User: How can a nanobody grip a site that mixes greasy helical side chains with charged residues and loops? The target is an HTH hxlR-type domain-containing protein.

Target: MKEIQHRSDCPIAYSLDYLGDKWIILILRDLIFTSKSSYGDFLSSGEKIATNILADRLKLLEANGFIKSSVSPEKKNKFIYNLTEKSIDLIPLIVELMIWGSKYDSYPIKEAVKKLEKDKEGTIREIREKLLQRLKSDAPAK

Starting nanobody: QVQLQESGGGLVQAGGSLRLSCAASGSLSDVPAVGWYRQAPGKQREFVAISYLMIDAYAGSVKGRFTISRDNAKNTVYLQMNSLEPEDTAVYYCNVYRRRREYWGQGTQVTVSA

Modelled complex:
């Protein structure tokens, strides 16, 4: 497991030491915005992450407190990953990436982006509430 | 390639409810956006509802009355329509966006009588 080495005291640079990798952001996207929770789920994403990269990024995310793994309550030989509060605090950042990307790409899903632009804070609150409710139902039986 | 088939339309009295279903021929698990549009006679197709990555958005005229949902295990998209009004009379189309393409169903007629 590679340790993070911080290059400067700048808070943006500090954040990029963890988040400056597209695979980290895409895994967090999947955990926040979809029901994906397992290694196989993340591997099936359309960006087609390589198996060794996925394994490495999941280890880095867990080691730094972004996610926690547990045994699936439904399938005893399957691990699932869940967000921590540290990662849930990233929802506004990832929403801003969505807004920026939608503005400069000819992406056809403008009505959802219009809702974000009209009431970003309210929409983020809705996303957070839905995620927290899902995490309560997916909590491991312990 | 995704083929979509709507069902659940029909005639209903004002104040009533209908649930539209849209069956997809392929998996919806990698489809980020699903939606519903409608077209009344002599009018252009208009936006009704979309669900995109846990963001649900609605046309102002249906907000609070209609709810979009989906069941990826059944490859089906739903539109629950409550408190229907005569102005909701239209052909309703589901659509999905997958791999940079939009796919549309053939539509289902909803008629709301006074």
């Amino acid at each position: 497991m590679k340790e993070i080495q911080h290059r400067s005291d700048c808070p943006i640079a500090y954040s990029l030491d963890y988040l400056g990798d597209k695979w980290i952001i895409l895994i967090l996207r999947d955990l926040i915005f979809t029901s994906k929770s397992s290694y196989g789920d993340f591997l099936s994403s359309g960006e087609k992450i390589a198996t060794n990269i996925l394994a490495d990024r999941l280890k880095l995310l867990e080691a730094n407190g972004f996610i926690k793994s547990s045994v699936s309550p439904e399938k005893k030989n399957k691990f699932i990953y869940n967000l921590t509060e540290k990662s849930i605090d990233l929802i506004p950042l990832i929403v801003e990436l969505m807004i920026w990307g939608s503005k400069y790409d000819s992406y056809p899903i403008k009505e959802a982006v219009k809702k974000l632009e009209k009431d970003k804070e309210g929409t983020i609150r809705e996303i957070r509430e839905k995620l927290l409710q899902r995490l309560k139902s997916d909590a491991p039986a312990k | 390639q995704v083929q979509l088939q709507e069902s659940g339309g029909g005639l209903v009295q004002a104040g009533g409810s209908l649930r539209l279903s849209c069956a997809a021929s392929g998996s919806l698990s990698d489809v980020p956006a699903v939606g519903w549009y409608r077209q009344a006679p002599g009018k252009q197709r208009e936006f009704v509802a979309i669900s995109y990555l846990m963001i649900d958005a609605y046309a102002g005229s249906v907000k609070g009355r209609f709810t979009i949902s989906r069941d990826n295990a059944k490859n089906t998209v739903y539109l629950q329509m409550n408190s229907l009004e005569p102005e909701d009379t239209a052909v309703y189309y589901c659509n999905v966006y997958r791999r940079r393409r939009e796919y549309w169903g053939q539509g289902t007629q909803v008629t709301v009588s006074a």

Expert: It has to cover the nonpolar surface without stranding charges. All structures and binding effects here come from computational prediction, not laboratory measurement. Numbering is sequential along each chain, with no antibody scheme.

User: The first step substitutes P32R/Y97L in the binder. P32, in CDR1, grazes target Y107, while Y97, in CDR3, rests on target Y107 and P108. What happens?

Expert: Predicted binding is about the same, so the start remains the incumbent. L97 keeps those contacts. R32 pairs with target E47 but nears positive R29 and K36, so attraction and repulsion may cancel.

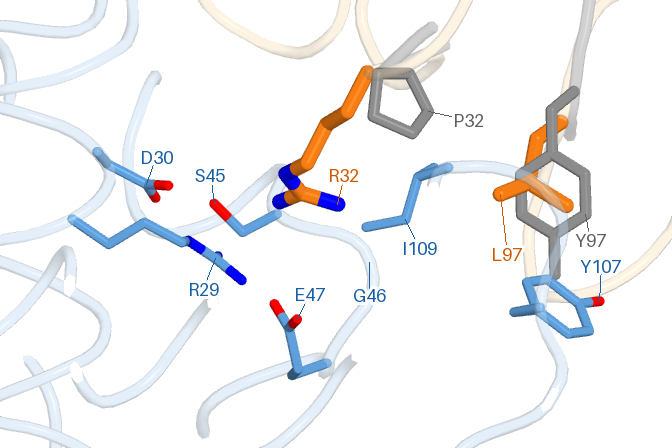
P32R/Y97L near target R29, E47 and Y107, with old side chains gray, new ones orange and target residues blue. Only one of the repeated predictions is pictured each time, with dashes for its possible hydrogen bonds; the text follows the consensus of the predictions, so the two can differ.

User: And P32V alone, replacing that glancing contact with target Y107?

Expert: There is little change in predicted binding, and the incumbent stays. V32 finds no lasting partner, suggesting that proline contributes little directly.

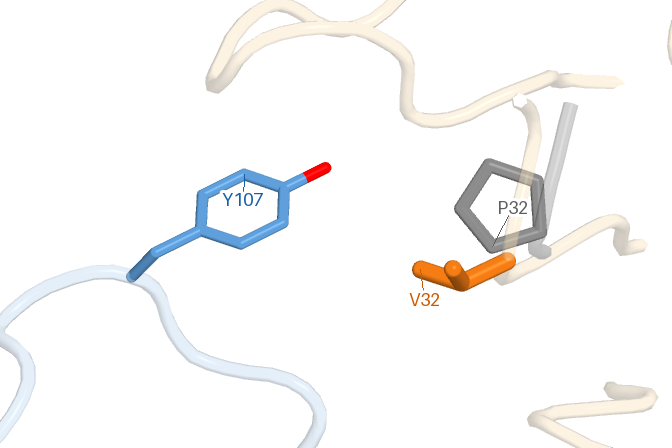
P32V beside target Y107.

User: Binder Y52, in CDR2, lies against target M98, Y107, I109 and A112. What does Y52P do?

Expert: Predicted binding is much weaker, with no reliable pose. Proline removes the aromatic ring and constrains the backbone, and either could matter.

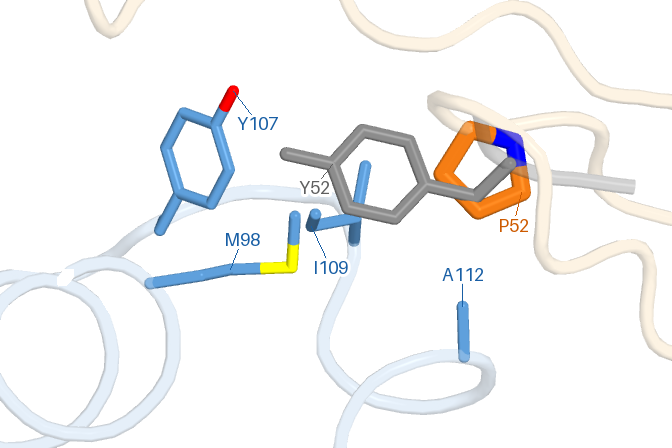
Y52P with target M98, Y107, I109 and A112.

User: What about Y52L against that same patch?

Expert: It gives weaker predicted binding and an uncertain placement. Hydrophobicity alone seems insufficient to replace the flat ring.

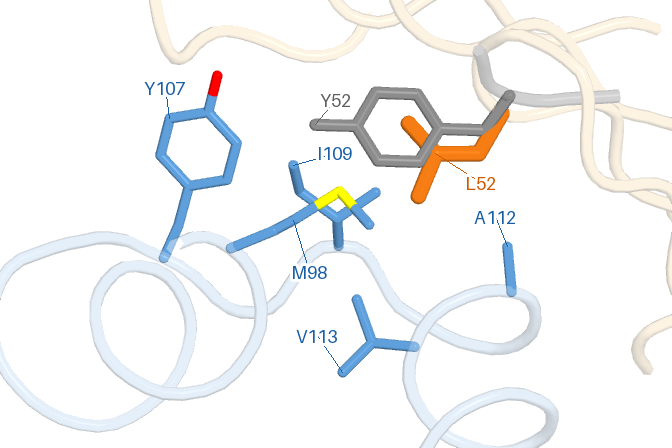
Y52L with target M98, Y107, I109 and A112.

User: Y97K puts a charge where the binder's ring meets target Y107 and P108. The result?

Expert: Predicted binding holds roughly level, leaving the incumbent in place. K97 makes no persistent contact, while binder R100 reaches target Y107. The ring appears dispensable.

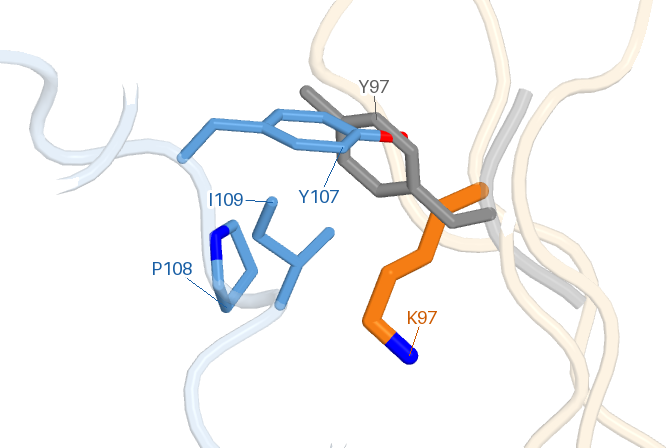
Y97K near target Y107, P108 and I109.

User: And Y97G, removing that side chain from target Y107 and P108 altogether?

Expert: Predicted binding is much stronger, making this the incumbent. The G97 backbone hydrogen-bonds to target Y107. Binder R99 reaches target D105, and binder M54 adds target I127 and L131. Glycine may give CDR3 room or flexibility that tyrosine, leucine and lysine do not.

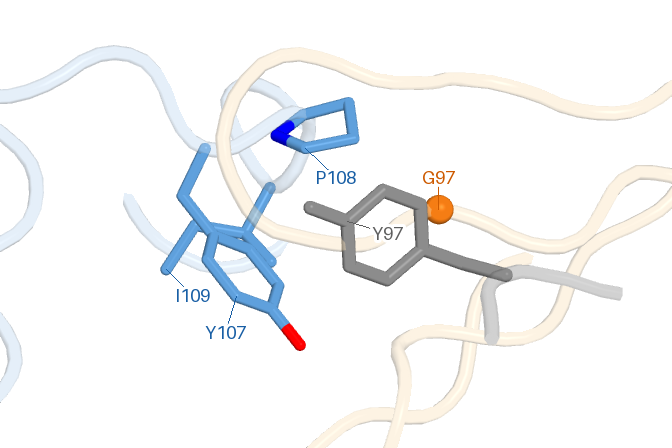
Y97G near target Y107, P108 and I109.

User: Next is P32L/Y52K. Binder P32 skims target Y107, and Y52 now covers target M98, Y107 and I109.

Expert: The pair makes predicted binding much weaker, and no dependable pose emerges. Lysine plausibly suits that nonpolar patch poorly, though neither substitution is isolated.

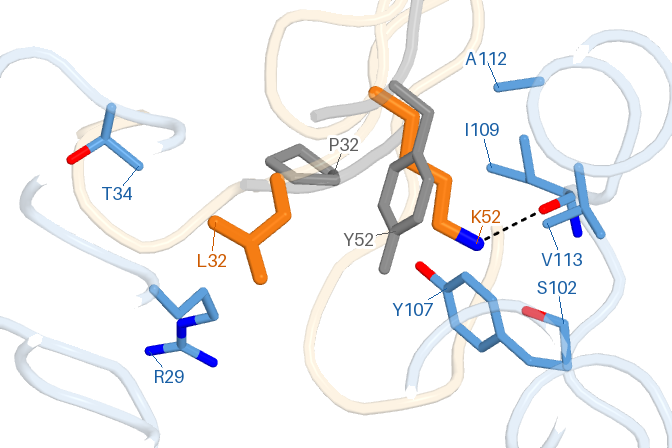
P32L/Y52K near target R29, T34, Y107 and I109.

User: How does S29L/P32Y fare? These CDR1 residues only brush target K36 and Y107, respectively.

Expert: Predicted binding is stronger, and both join Y97G in the incumbent. Neither new side chain holds a steady contact. Binder D30 gains target T34, while G97 loses its hydrogen bond. The contacts do not explain the gain, and neither substitution can be credited alone.

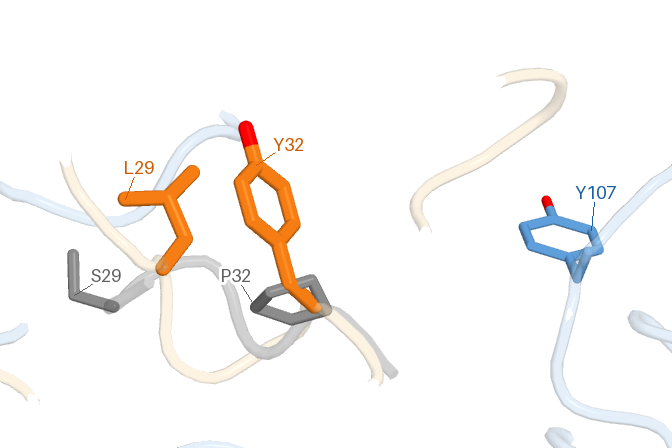
S29L/P32Y with target Y107.

User: Consider D30E/G97M. Binder D30 sits against target T34, and G97 lightly touches target P108.

Expert: Much weaker binding is predicted. E30 only grazes target K36 and S44 to G46, while M97 lies on target Y107 and I109. Binder R99 loses its salt bridge to target D105, and R100 its backbone hydrogen bond to target S106. Methionine may displace CDR3, but D30E could contribute.

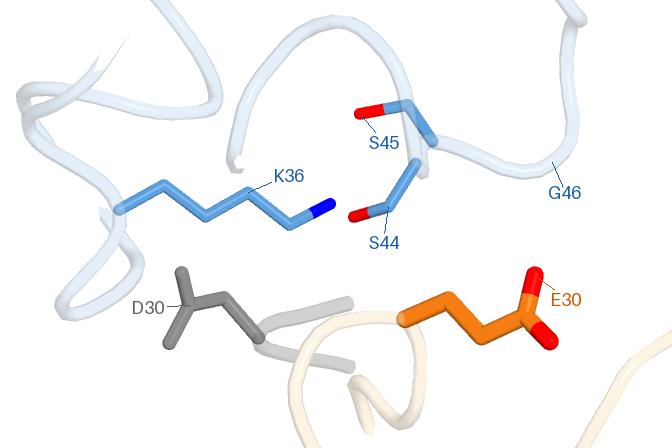
D30E near target K36, S44, S45 and G46, with the old binder overlaid on the new pose.

User: Binder R100, in CDR3, makes that bond to target S106 and a salt bridge to D105. What about R100P?

Expert: Predicted binding becomes much weaker. P100 has no stable contact, and binder E102 leaves target P108. Proline lacks both the charge and a backbone NH, which probably undoes this attachment.

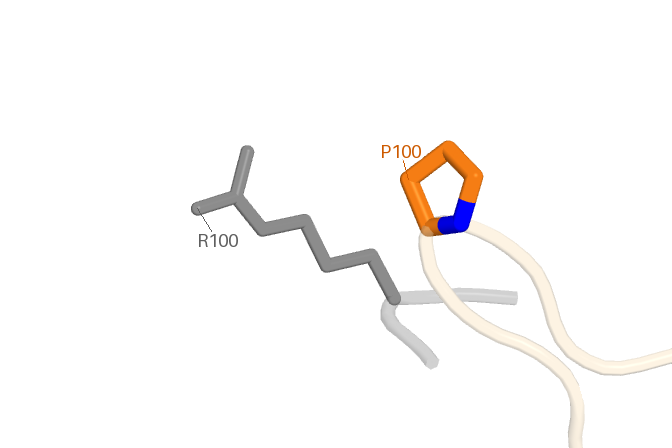
R100P with the old binder overlaid on the new pose and no target residue near enough to draw.

User: Binder L53, in CDR2, nestles against target F33 and M98. What does L53I do?

Expert: The prediction is much weaker binding. I53 touches the same residues, but the pose moves and binder I50 loses target E111 and A112. Branching nearer the backbone may fit this spot poorly.

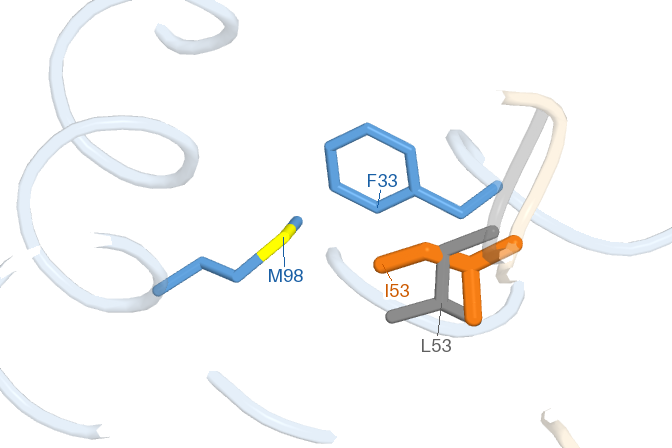
L53I with target F33 and M98.

User: And I55G? That CDR2 isoleucine sits among target M98, A112, L116, T123 and I127.

Expert: Predicted binding is far weaker, without a trustworthy pose. Glycine presumably leaves this largely hydrophobic pocket empty.

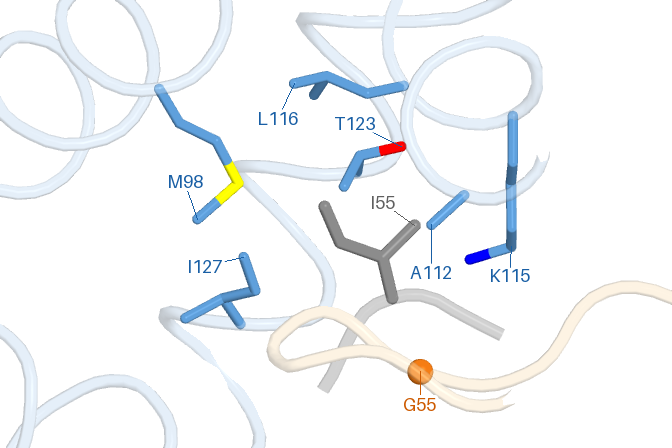
I55G among target M98, A112, L116, T123 and I127.

User: Now I50L/Y52F in CDR2. I50 meets target E111 and A112, and Y52 meets target M98 and I109.

Expert: Predicted binding is essentially unchanged, so neither is carried forward. Both keep their partners, and L50 adds target I109. The tyrosine hydroxyl seems unnecessary, at least alongside L50.

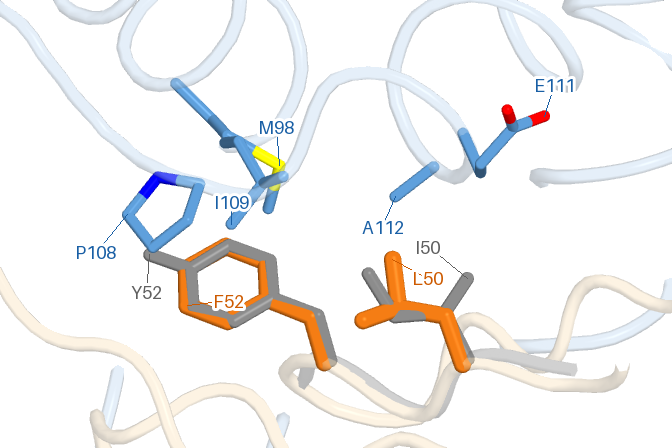
I50L/Y52F with target M98, I109, E111 and A112.

User: Binder R99, in CDR3, lies along target Y107 and forms a salt bridge with D105. How about R99Y?

Expert: That makes predicted binding much weaker. The binder repositions, Y99 lands on target G46, and binder R100 loses its bond to target S106. The charge pair probably helps locate CDR3.

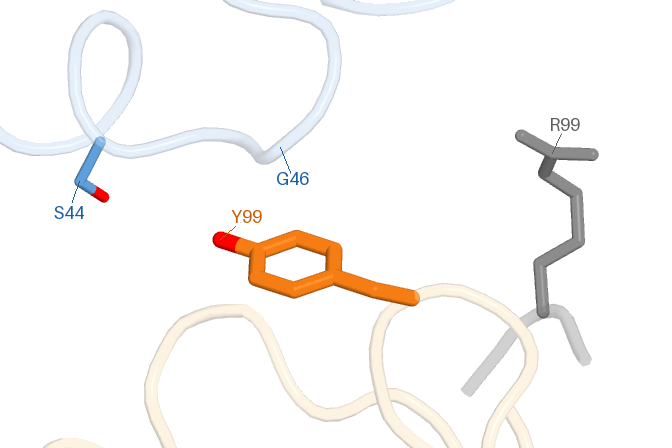
R99Y near target S44 and G46, with the old binder overlaid on the new pose.

User: What of D30I/Y52W? Binder D30 contacts target T34, and Y52 contacts target M98 and I109.

Expert: Together they give much weaker predicted binding. Both keep their partners and W52 adds target A112, but binder I55 loses target M98. The larger ring may crowd its neighbor, although D30I could also be responsible.

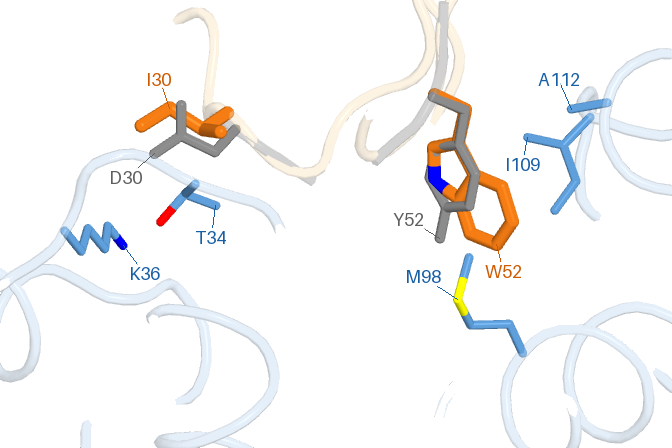
D30I/Y52W with target T34, M98, I109 and A112.

User: And Y52R, replacing the ring on target M98 and I109?

Expert: Predicted binding is much weaker. In an altered pose, R52 lies against target Y107 and A112, and binder R99 loses its salt bridge. A flexible, charged chain seems a poor match for the patch.

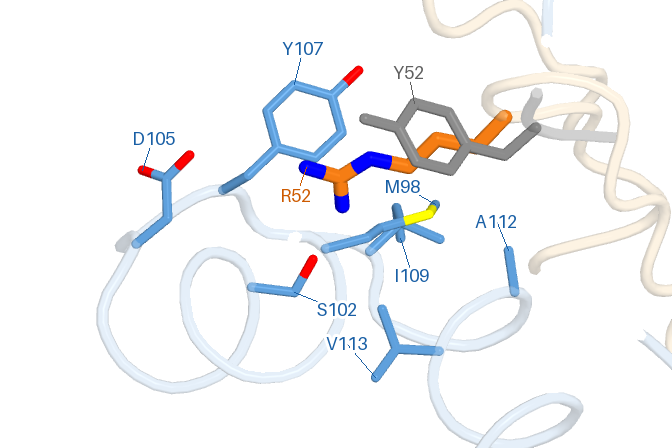
Y52R near target M98, Y107, I109 and A112.

User: Y32P/G97Y restores starting residues. Binder Y32 has no consistent partner, and G97 just brushes target P108.

Expert: Binding is predicted to be much weaker. P32 grazes target Y107 and Y97 returns to target Y107 and P108, while binder R99's salt bridge disappears. This fits the earlier benefit of glycine, though Y32P may share the cost.

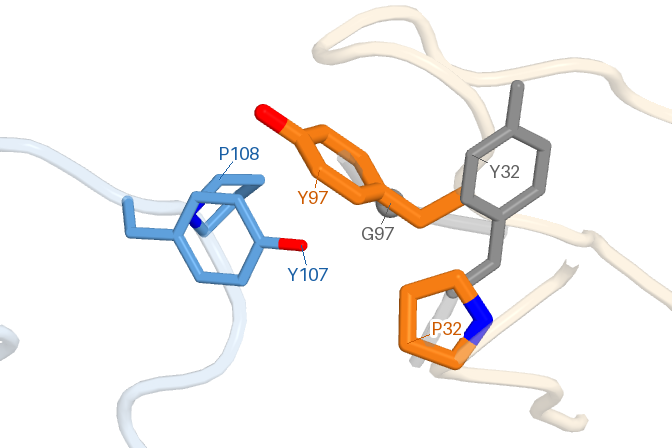
Y32P/G97Y with target Y107 and P108.

User: What about I50Y/R99Y? Binder I50 rests on target E111 and A112, and R99 on target D105 and Y107.

Expert: Predicted binding ends up much weaker. Y50 keeps its partners, but Y99 moves to target G46 and binder R100 loses its bond to target S106. R99Y alone does similar damage, so the effect of I50Y is unclear.

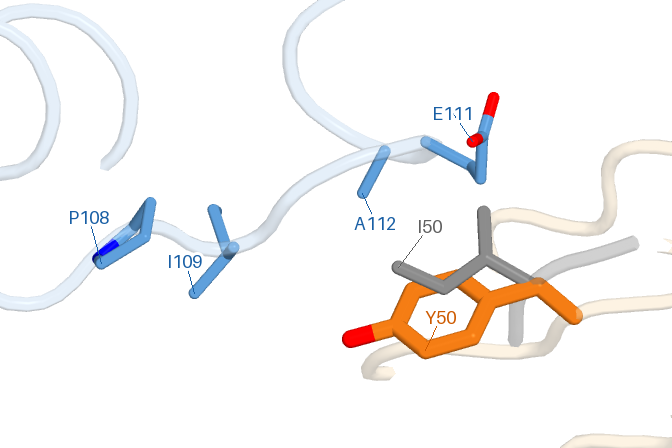
I50Y with target P108, I109, E111 and A112.

User: Which design is best overall, and what does this target want?

Expert: The best is S29L/P32Y/Y97G, with a confidently modelled interface and much stronger predicted binding than the start.

Final nanobody: QVQLQESGGGLVQAGGSLRLSCAASGSLLDVYAVGWYRQAPGKQREFVAISYLMIDAYAGSVKGRFTISRDNAKNTVYLQMNSLEPEDTAVYYCNVGRRRREYWGQGTQVTVSA

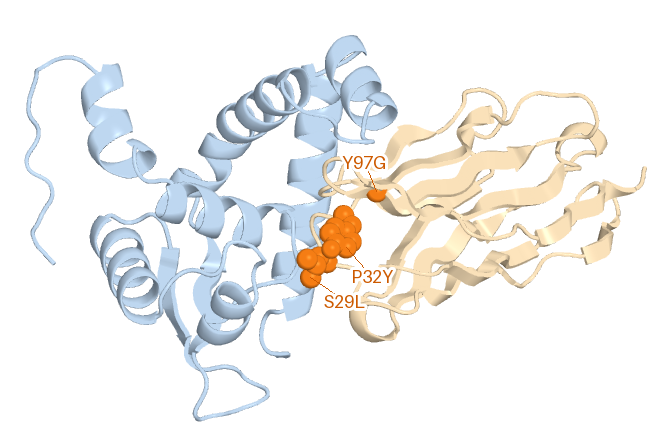
The final complex, with the target pale blue, the binder pale orange and side chains that differ from the start as orange spheres.

The predictions favor a closely fitted hydrophobic CDR2: tyrosine or perhaps phenylalanine at 52 against target M98 and I109, leucine at 53 against target F33 and M98, and isoleucine at 55 in the pocket by target L116 and I127. Binder M54 and D56 also engage target K130, through a backbone hydrogen bond and a salt bridge respectively, though neither is varied here.

In CDR3, they favor glycine at 97 and arginines at 99 and 100, which pair with target D105 while the R100 backbone bonds to target S106. In CDR1, L29 and Y32 are favored as a pair, for unclear reasons. The predictions argue against nonaromatic residues at binder position 52, isoleucine at 53, glycine at 55, bulk at 97 and replacing either arginine.